Student: The target is an Apple domain-containing protein from Emiliania huxleyi, possibly just one domain of it: MELTTGFAAITVLPAGTGFCADDNGSKCKELGREFHKGDYGVARFACRQLCEAWRGCQAVELLRLHKAYTLCKVCGSAATRTNKAPANNVECLTYKD

The starting design is an 82-residue minibinder: FKITPEELKEIDKQFERVLKKGIAGIKQAILLYEFLRAVLKESKPSEVSRRMRRIIRRRIRRLRRFFRRYRRSDRRVRRILQ

Predicted structure:
Amino acid sequence: MELTTGFAAITVLPAGTGFCADDNGSKCKELGREFHKGDYGVARFACRQLCEAWRGCQAVELLRLHKAYTLCKVCGSAATRTNKAPANNVECLTYKD
Amino acid sequence: FKITPEELKEIDKQFERVLKKGIAGIKQAILLYEFLRAVLKESKPSEVSRRMRRIIRRRIRRLRRFFRRYRRSDRRVRRILQ
Repeated sequence: MELTTGFAAITVLPAGTGFCADDNGSKCKELGREFHKGDYGVARFACRQLCEAWRGCQAVELLRLHKAYTLCKVCGSAATRTNKAPANNVECLTYKD
Repeated sequence: FKITPEELKEIDKQFERVLKKGIAGIKQAILLYEFLRAVLKESKPSEVSRRMRRIIRRRIRRLRRFFRRYRRSDRRVRRILQ
């Protein structure tokens, strides 16, 4: 169980890897971003928590810049598919209702 | 330790957000500073070009200027500026 606090579970989109995109292919409508230090799993969880606390967040983009550094981008737009990242170092997580 | 021009652009956006926040951005600024120093320390010439390293050093200097405004507010900032 990825979510235990009463919020909808954040699920990796079918393509899983890449920048978040909506049904029209439009990219993340960025609400904010936060840099995380630590293991990717911890950063991934922290980024999900940030989205749940950020009004209007519907998805997050996790850009792995280094094994110990991840950039979390909070998206205010629906994410139903992904656009390929050149270095395959981006993951899109979205709320499934 | 590789960083692309596109990734540097994402880091620049983080810079601007952090610097706008003033003291509220200090924790994120410290992480960004540590990351950029790690890039310079751990990268190979084939991973990060000489031009890119120069850009990163300028970013580090800009962060140090930002930190000077908060020297008295945070112990980690004081350590960075020594």

Where do they meet?

Tutor: Mostly on the target's strands, which present Arg33, Phe35, Lys37, Leu63, Leu65, His66, Tyr69, Leu71 and Lys73. The binder faces them with its first two helices and its N-terminal loop. Every structure and outcome here is a computed prediction, with no binding measurement behind it. Each step is compared with the reference, the best design so far.

Student: What does Gln28Glu do in the binder's second helix?

Tutor: The modelled interface deteriorates sharply. Gln28 rests against target Glu34 and Phe35 and hydrogen-bonds to the Phe35 backbone, whereas the variant has no reliable placement. Glutamate keeps the shape but cannot donate a hydrogen bond, and it brings negative charge near target Glu34. Either could be responsible.

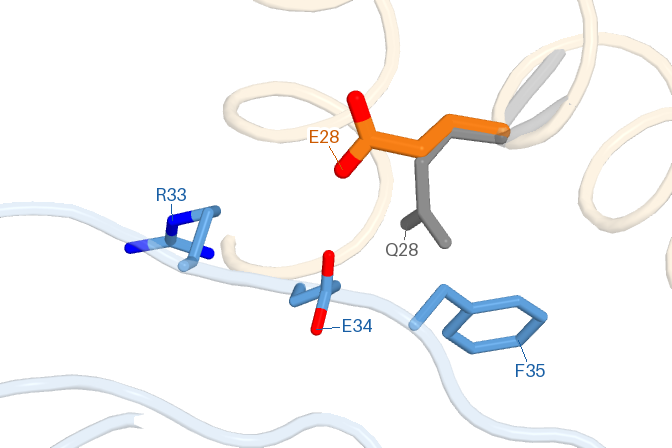
Gln28Glu overlaid on the earlier pose near target Arg33, Glu34 and Phe35, with the old side chain gray, the new one orange and target residues blue. Dashes in these pictures mark polar contacts in a single prediction; the text counts only contacts that most of the models share.

Student: And Gln14Ile, in the first helix?

Tutor: The score is essentially unchanged. Gln14 touches target Arg33, and isoleucine also reaches Phe35 and Leu71, while binder Arg17 loses its contact with Arg33. The gain and loss may cancel, and Gln14 stays.

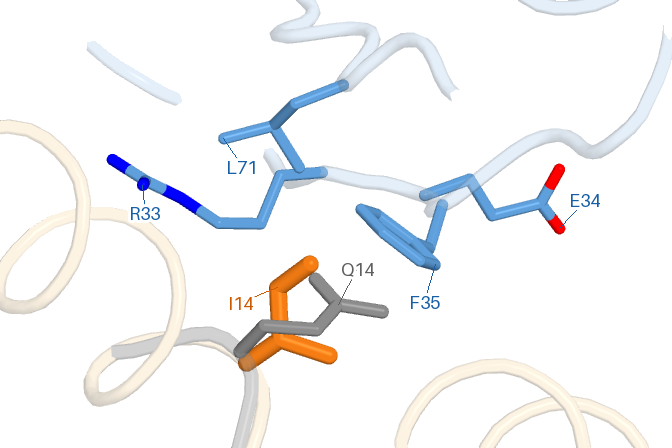
Gln14Ile beside target Arg33, Glu34, Phe35 and Leu71.

Student: What about Glu7Gln, in the same helix?

Tutor: It is predicted to be harmless, with no gain, so it is not kept. Both side chains lie against target Leu65, and the hydrogen bond moves from target Asn89 to the backbone of Arg64. The negative charge seems dispensable here.

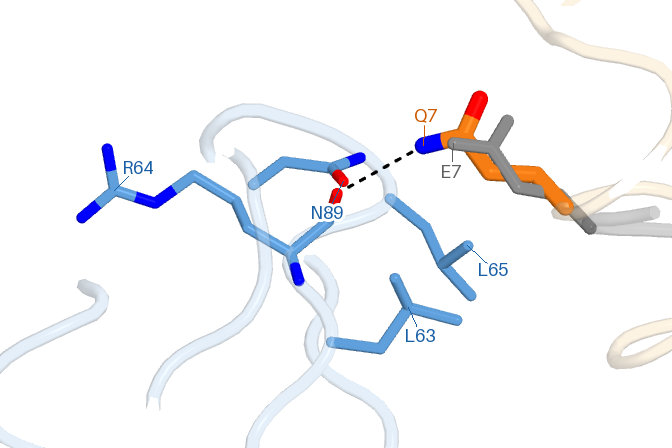
Glu7Gln with target Leu63, Arg64, Leu65 and Asn89.

Student: How does Phe1Met fare, in the N-terminal loop?

Tutor: It is superior by the score and becomes the reference. Methionine leans on target His66, just as phenylalanine does. A flexible chain may settle there more easily than a rigid ring, but the contacts themselves do not explain the gain.

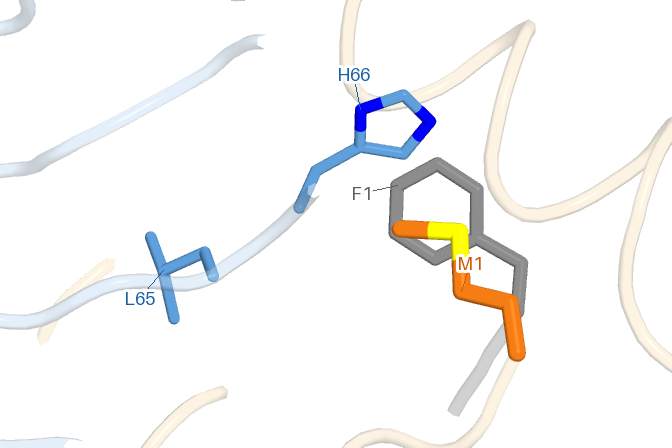
Phe1Met near target Leu65 and His66.

Student: What happens with Phe35Trp, in the binder's second helix?

Tutor: It is predicted to be very harmful. The binder's Phe35 nestles among the target's own Phe35, Leu65, His66 and Tyr69, a largely nonpolar and aromatic patch. With tryptophan, no dependable binding arrangement emerges. The larger double ring probably does not fit where phenylalanine does.

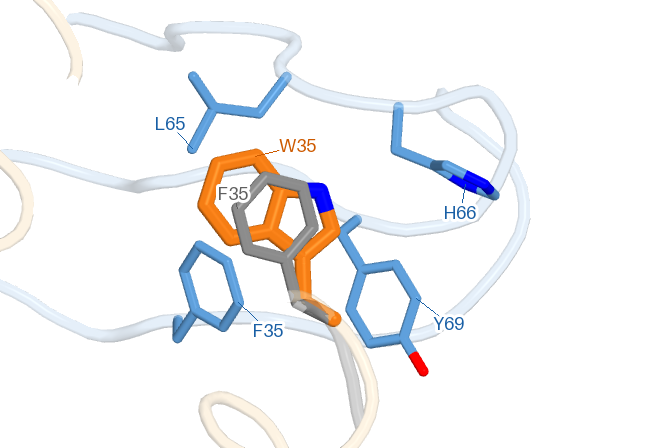
Phe35Trp overlaid on the earlier pose, with target Phe35, Leu65, His66 and Tyr69.

Student: And its neighbor in the binder, with Glu34Lys?

Tutor: That design is far inferior by the score. Binder Glu34 forms a salt bridge with target Lys37, and after the charge reversal the model cannot place the binder with confidence. The likely reason is that an attraction becomes a repulsion between lysines.

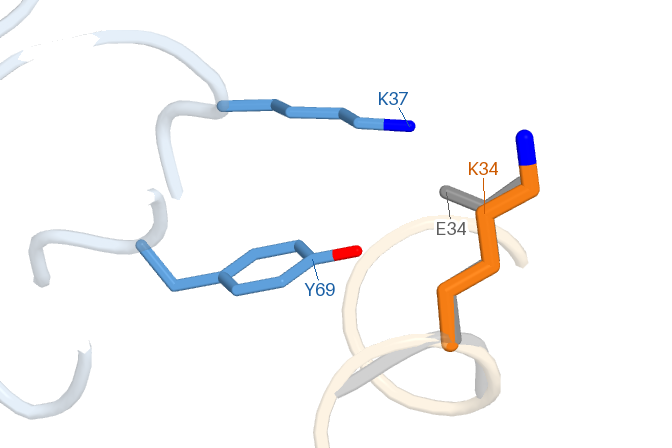
Glu34Lys overlaid on the earlier pose, near target Lys37 and Tyr69.

Student: Further along that helix, what does Glu42Ser do?

Tutor: The modelled interface deteriorates badly. Glu42 hydrogen-bonds to target His66, and with serine the binder's position becomes uncertain. Serine may be too short to reach, and it also favors helices less than glutamate does, so the lost bond need not be the whole cause.

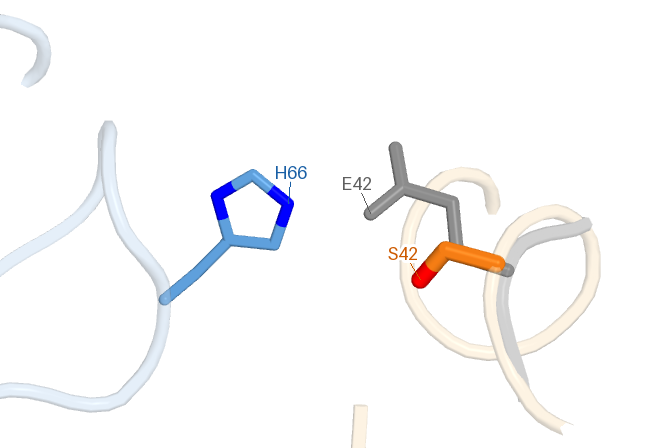
Glu42Ser overlaid on the earlier pose, beside target His66.

Student: Back in the first helix, how about Arg17Tyr?

Tutor: The modelled interface improves, and Tyr17 joins Met1 in the reference. Arg17 has a salt bridge with target Glu30, but it also lies against the like-charged target Arg33. Tyrosine gives up the bridge and keeps the Arg33 contact. Aromatic rings pair well with arginine, and relief from the repulsion plausibly outweighs the lost bridge.

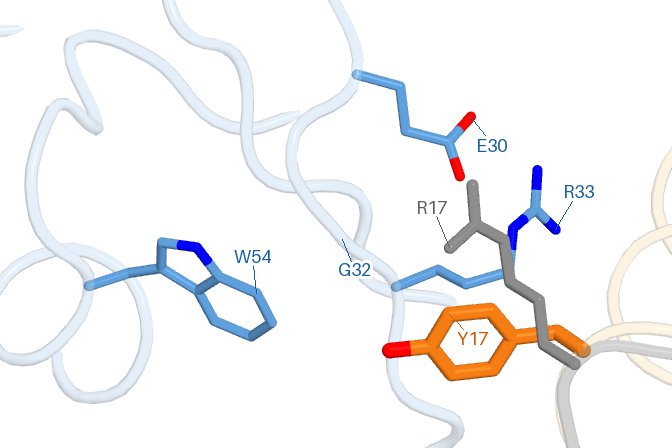
Arg17Tyr among target Glu30, Gly32, Arg33 and Trp54.

Student: What comes of Leu31Asp, in the second helix?

Tutor: It is predicted to be harmless but no better, so Leu31 remains. Aspartate touches target Phe35 and Lys37, as leucine does. Binder Gln14 and Leu32 gain contact with target Phe35, while Gln28 stops packing against it. A negative charge near Lys37 may make up for the smaller nonpolar surface, though no salt bridge appears.

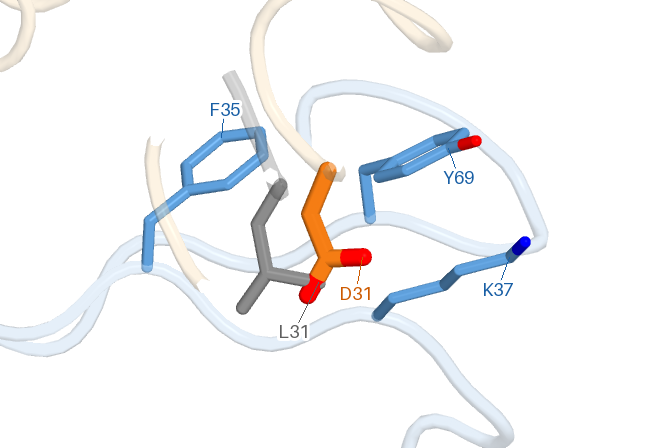
Leu31Asp with target Phe35, Lys37 and Tyr69.

Student: What if position 28 takes a ring, with Gln28Phe?

Tutor: The change is predicted to be severely harmful. Glutamine's packing and its hydrogen bond to the target Phe35 backbone give way to a complex with no trustworthy arrangement. Phenylalanine and glutamate differ greatly, yet both lack the amide that donates a hydrogen bond, which suggests that this group matters.

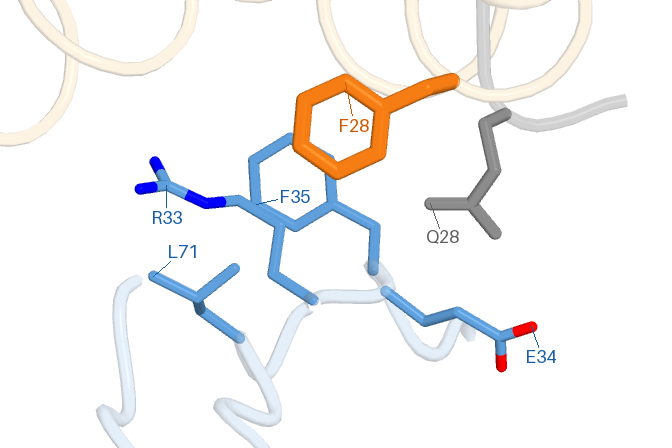
Gln28Phe near target Arg33, Glu34, Phe35 and Leu71.

Student: And Tyr17Asp?

Tutor: By the score it is inferior, and Tyr17 is retained. Tyrosine lies against target Arg33, whereas aspartate only grazes it. An opposite charge sounds attractive, but this short side chain forms no salt bridge. Reach and a broad contact surface seem to count for more here.

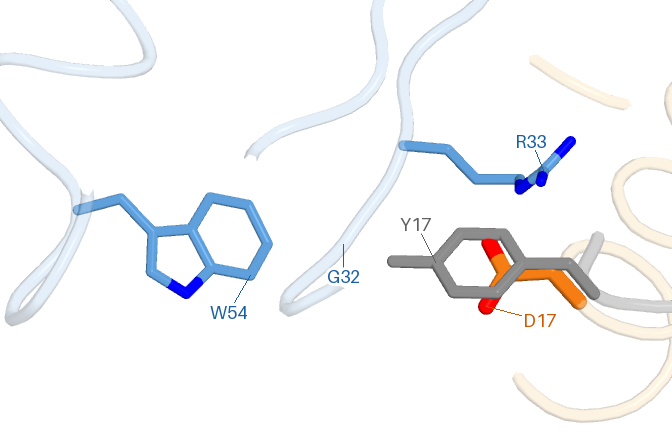
Tyr17Asp with target Gly32, Arg33 and Trp54.

Student: How does Ile11Tyr turn out, in the first helix?

Tutor: The modelled interface deteriorates greatly. Ile11 makes a nonpolar contact with target Leu65, while tyrosine holds no consistent contact with the target. The ring may be too bulky for the space, or its hydroxyl may be unwelcome there.

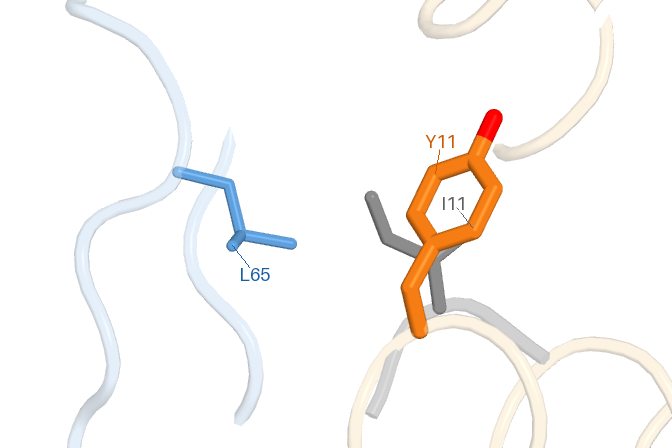
Ile11Tyr beside target Leu65.

Student: What does Leu31Met do?

Tutor: It is predicted to be harmful, and leucine stays. Methionine keeps the contacts with target Phe35 and Lys37 and adds His36, so the contacts do not account for the decline. Since aspartate is tolerated, this position may prefer a shorter, branched shape to a long, flexible one.

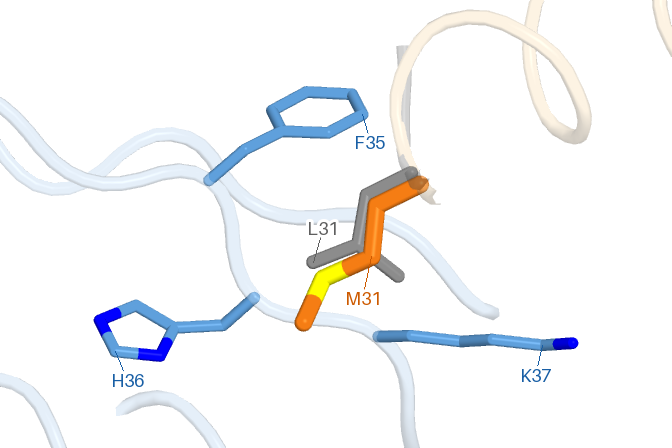
Leu31Met with target Phe35, His36 and Lys37.

Student: And Gln14Phe?

Tutor: It comes out inferior to the reference by the score. Gln14 now touches target Arg33 and Leu71. Phenylalanine adds Glu34 and Phe35, and binder Tyr17 reaches target Gly32, but binder Glu10 loses its backbone hydrogen bond with Arg33. The ring may wedge the helix out of position in a way the smaller isoleucine does not.

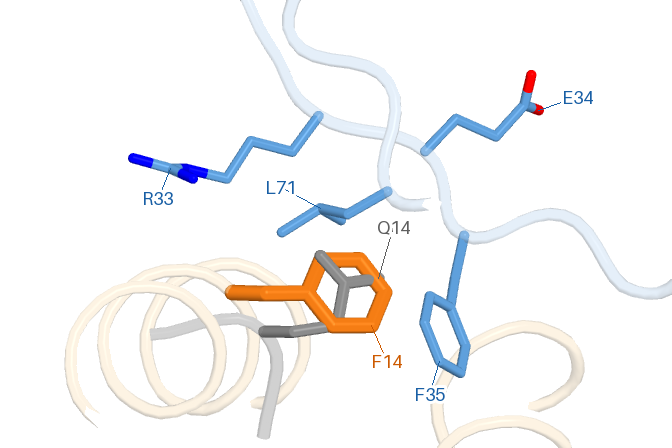
Gln14Phe among target Arg33, Glu34, Phe35 and Leu71.

Student: What about Ile11Phe?

Tutor: This is predicted to be very harmful. Isoleucine's contact with target Leu65 disappears, and phenylalanine finds no lasting partner. Binder Leu32 gains contact with target Phe35 and binder Lys13 is no longer close to the charge of Arg33, but neither compensates. Phenylalanine has no hydroxyl, so ring size or shape is the likelier problem for both aromatics.

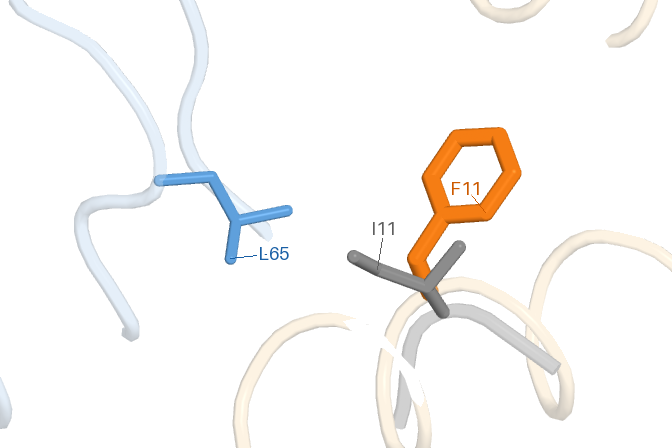
Ile11Phe beside target Leu65.

Student: In the second helix, what is the effect of Ala38Lys?

Tutor: The modelled interface improves, and Lys38 is carried forward. Alanine hardly reaches target His66, while lysine lies against both His66 and Tyr69, probably using its long hydrocarbon stem to cover the rings. Binder Phe35 loses its His66 contact, and Glu42 loses its hydrogen bond to His66. That bond is apparently not essential, at least with Lys38 present.

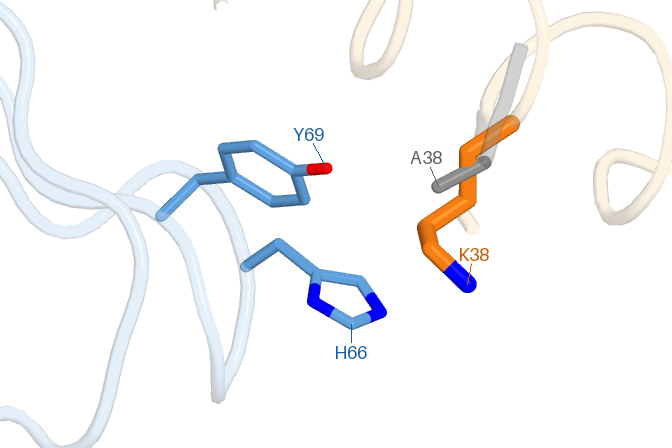
Ala38Lys next to target His66 and Tyr69.

Student: And reversing that charge with Lys38Asp?

Tutor: The modelled interface deteriorates, so the reference keeps lysine. Aspartate touches and hydrogen-bonds to target Tyr69 but gives up His66. Binder Phe35 and Glu42 regain their His66 contacts, while binder Arg37 comes near the like-charged target Lys37. That repulsion or the shorter reach could explain the result, as length and charge change together.

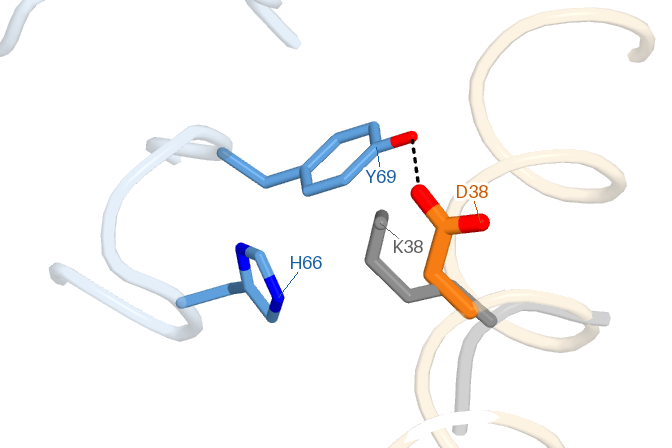
Lys38Asp next to target His66 and Tyr69.

Student: What does Phe35Trp do in the present reference?

Tutor: Once again it is far inferior by the score. Binder Phe35 sits against target Phe35, Leu65 and Tyr69, and tryptophan leaves the binder without a credible placement. The same result in both backgrounds supports the idea of a size limit.

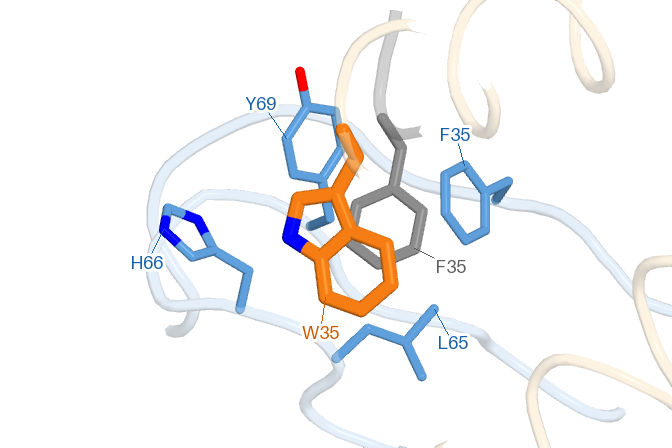
Phe35Trp overlaid on the earlier pose, among target Phe35, Leu65, His66 and Tyr69.

Student: Which design is best overall?

Tutor: The one carrying Phe1Met + Arg17Tyr + Ala38Lys. It is far superior to the start by the score, and its interface is predicted with confidence. Its sequence is: MKITPEELKEIDKQFEYVLKKGIAGIKQAILLYEFLRKVLKESKPSEVSRRMRRIIRRRIRRLRRFFRRYRRSDRRVRRILQ

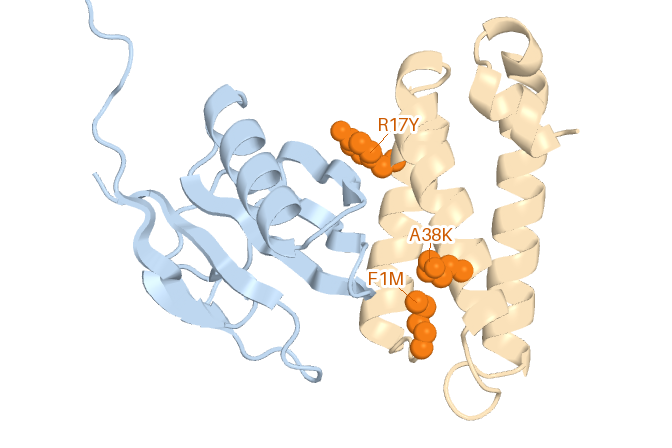
The whole final complex, with the target pale blue, the binder pale orange and the side chains that differ from the start as orange spheres.

Student: So what does this target want from a binder?

Tutor: The predictions favor a closely fitted nonpolar center, with binder Ile11 against target Leu65 and binder Phe35 against target Phe35, Leu65 and Tyr69. Around it they favor an amide at binder position 28 for the target Phe35 backbone, and an acid at 34 for target Lys37. Binder Glu10 forms salt bridges with target Arg33 and Lys73, though it is never changed on its own. Glu42 is best kept, even if its role is unclear.

The predicted gains come from methionine at position 1 beside target His66, tyrosine at 17 against target Arg33, and lysine at 38 across target His66 and Tyr69. There is some freedom for glutamine at 7, isoleucine at 14 and aspartate at 31.

The predictions argue against rings at binder positions 11, 14 and 28, tryptophan at 35, glutamate at 28, lysine at 34, serine at 42, methionine at 31, and aspartate at 17 or 38. Touching more of this target does not by itself improve the modelled interface: the size and chemistry of each side chain have to suit its place.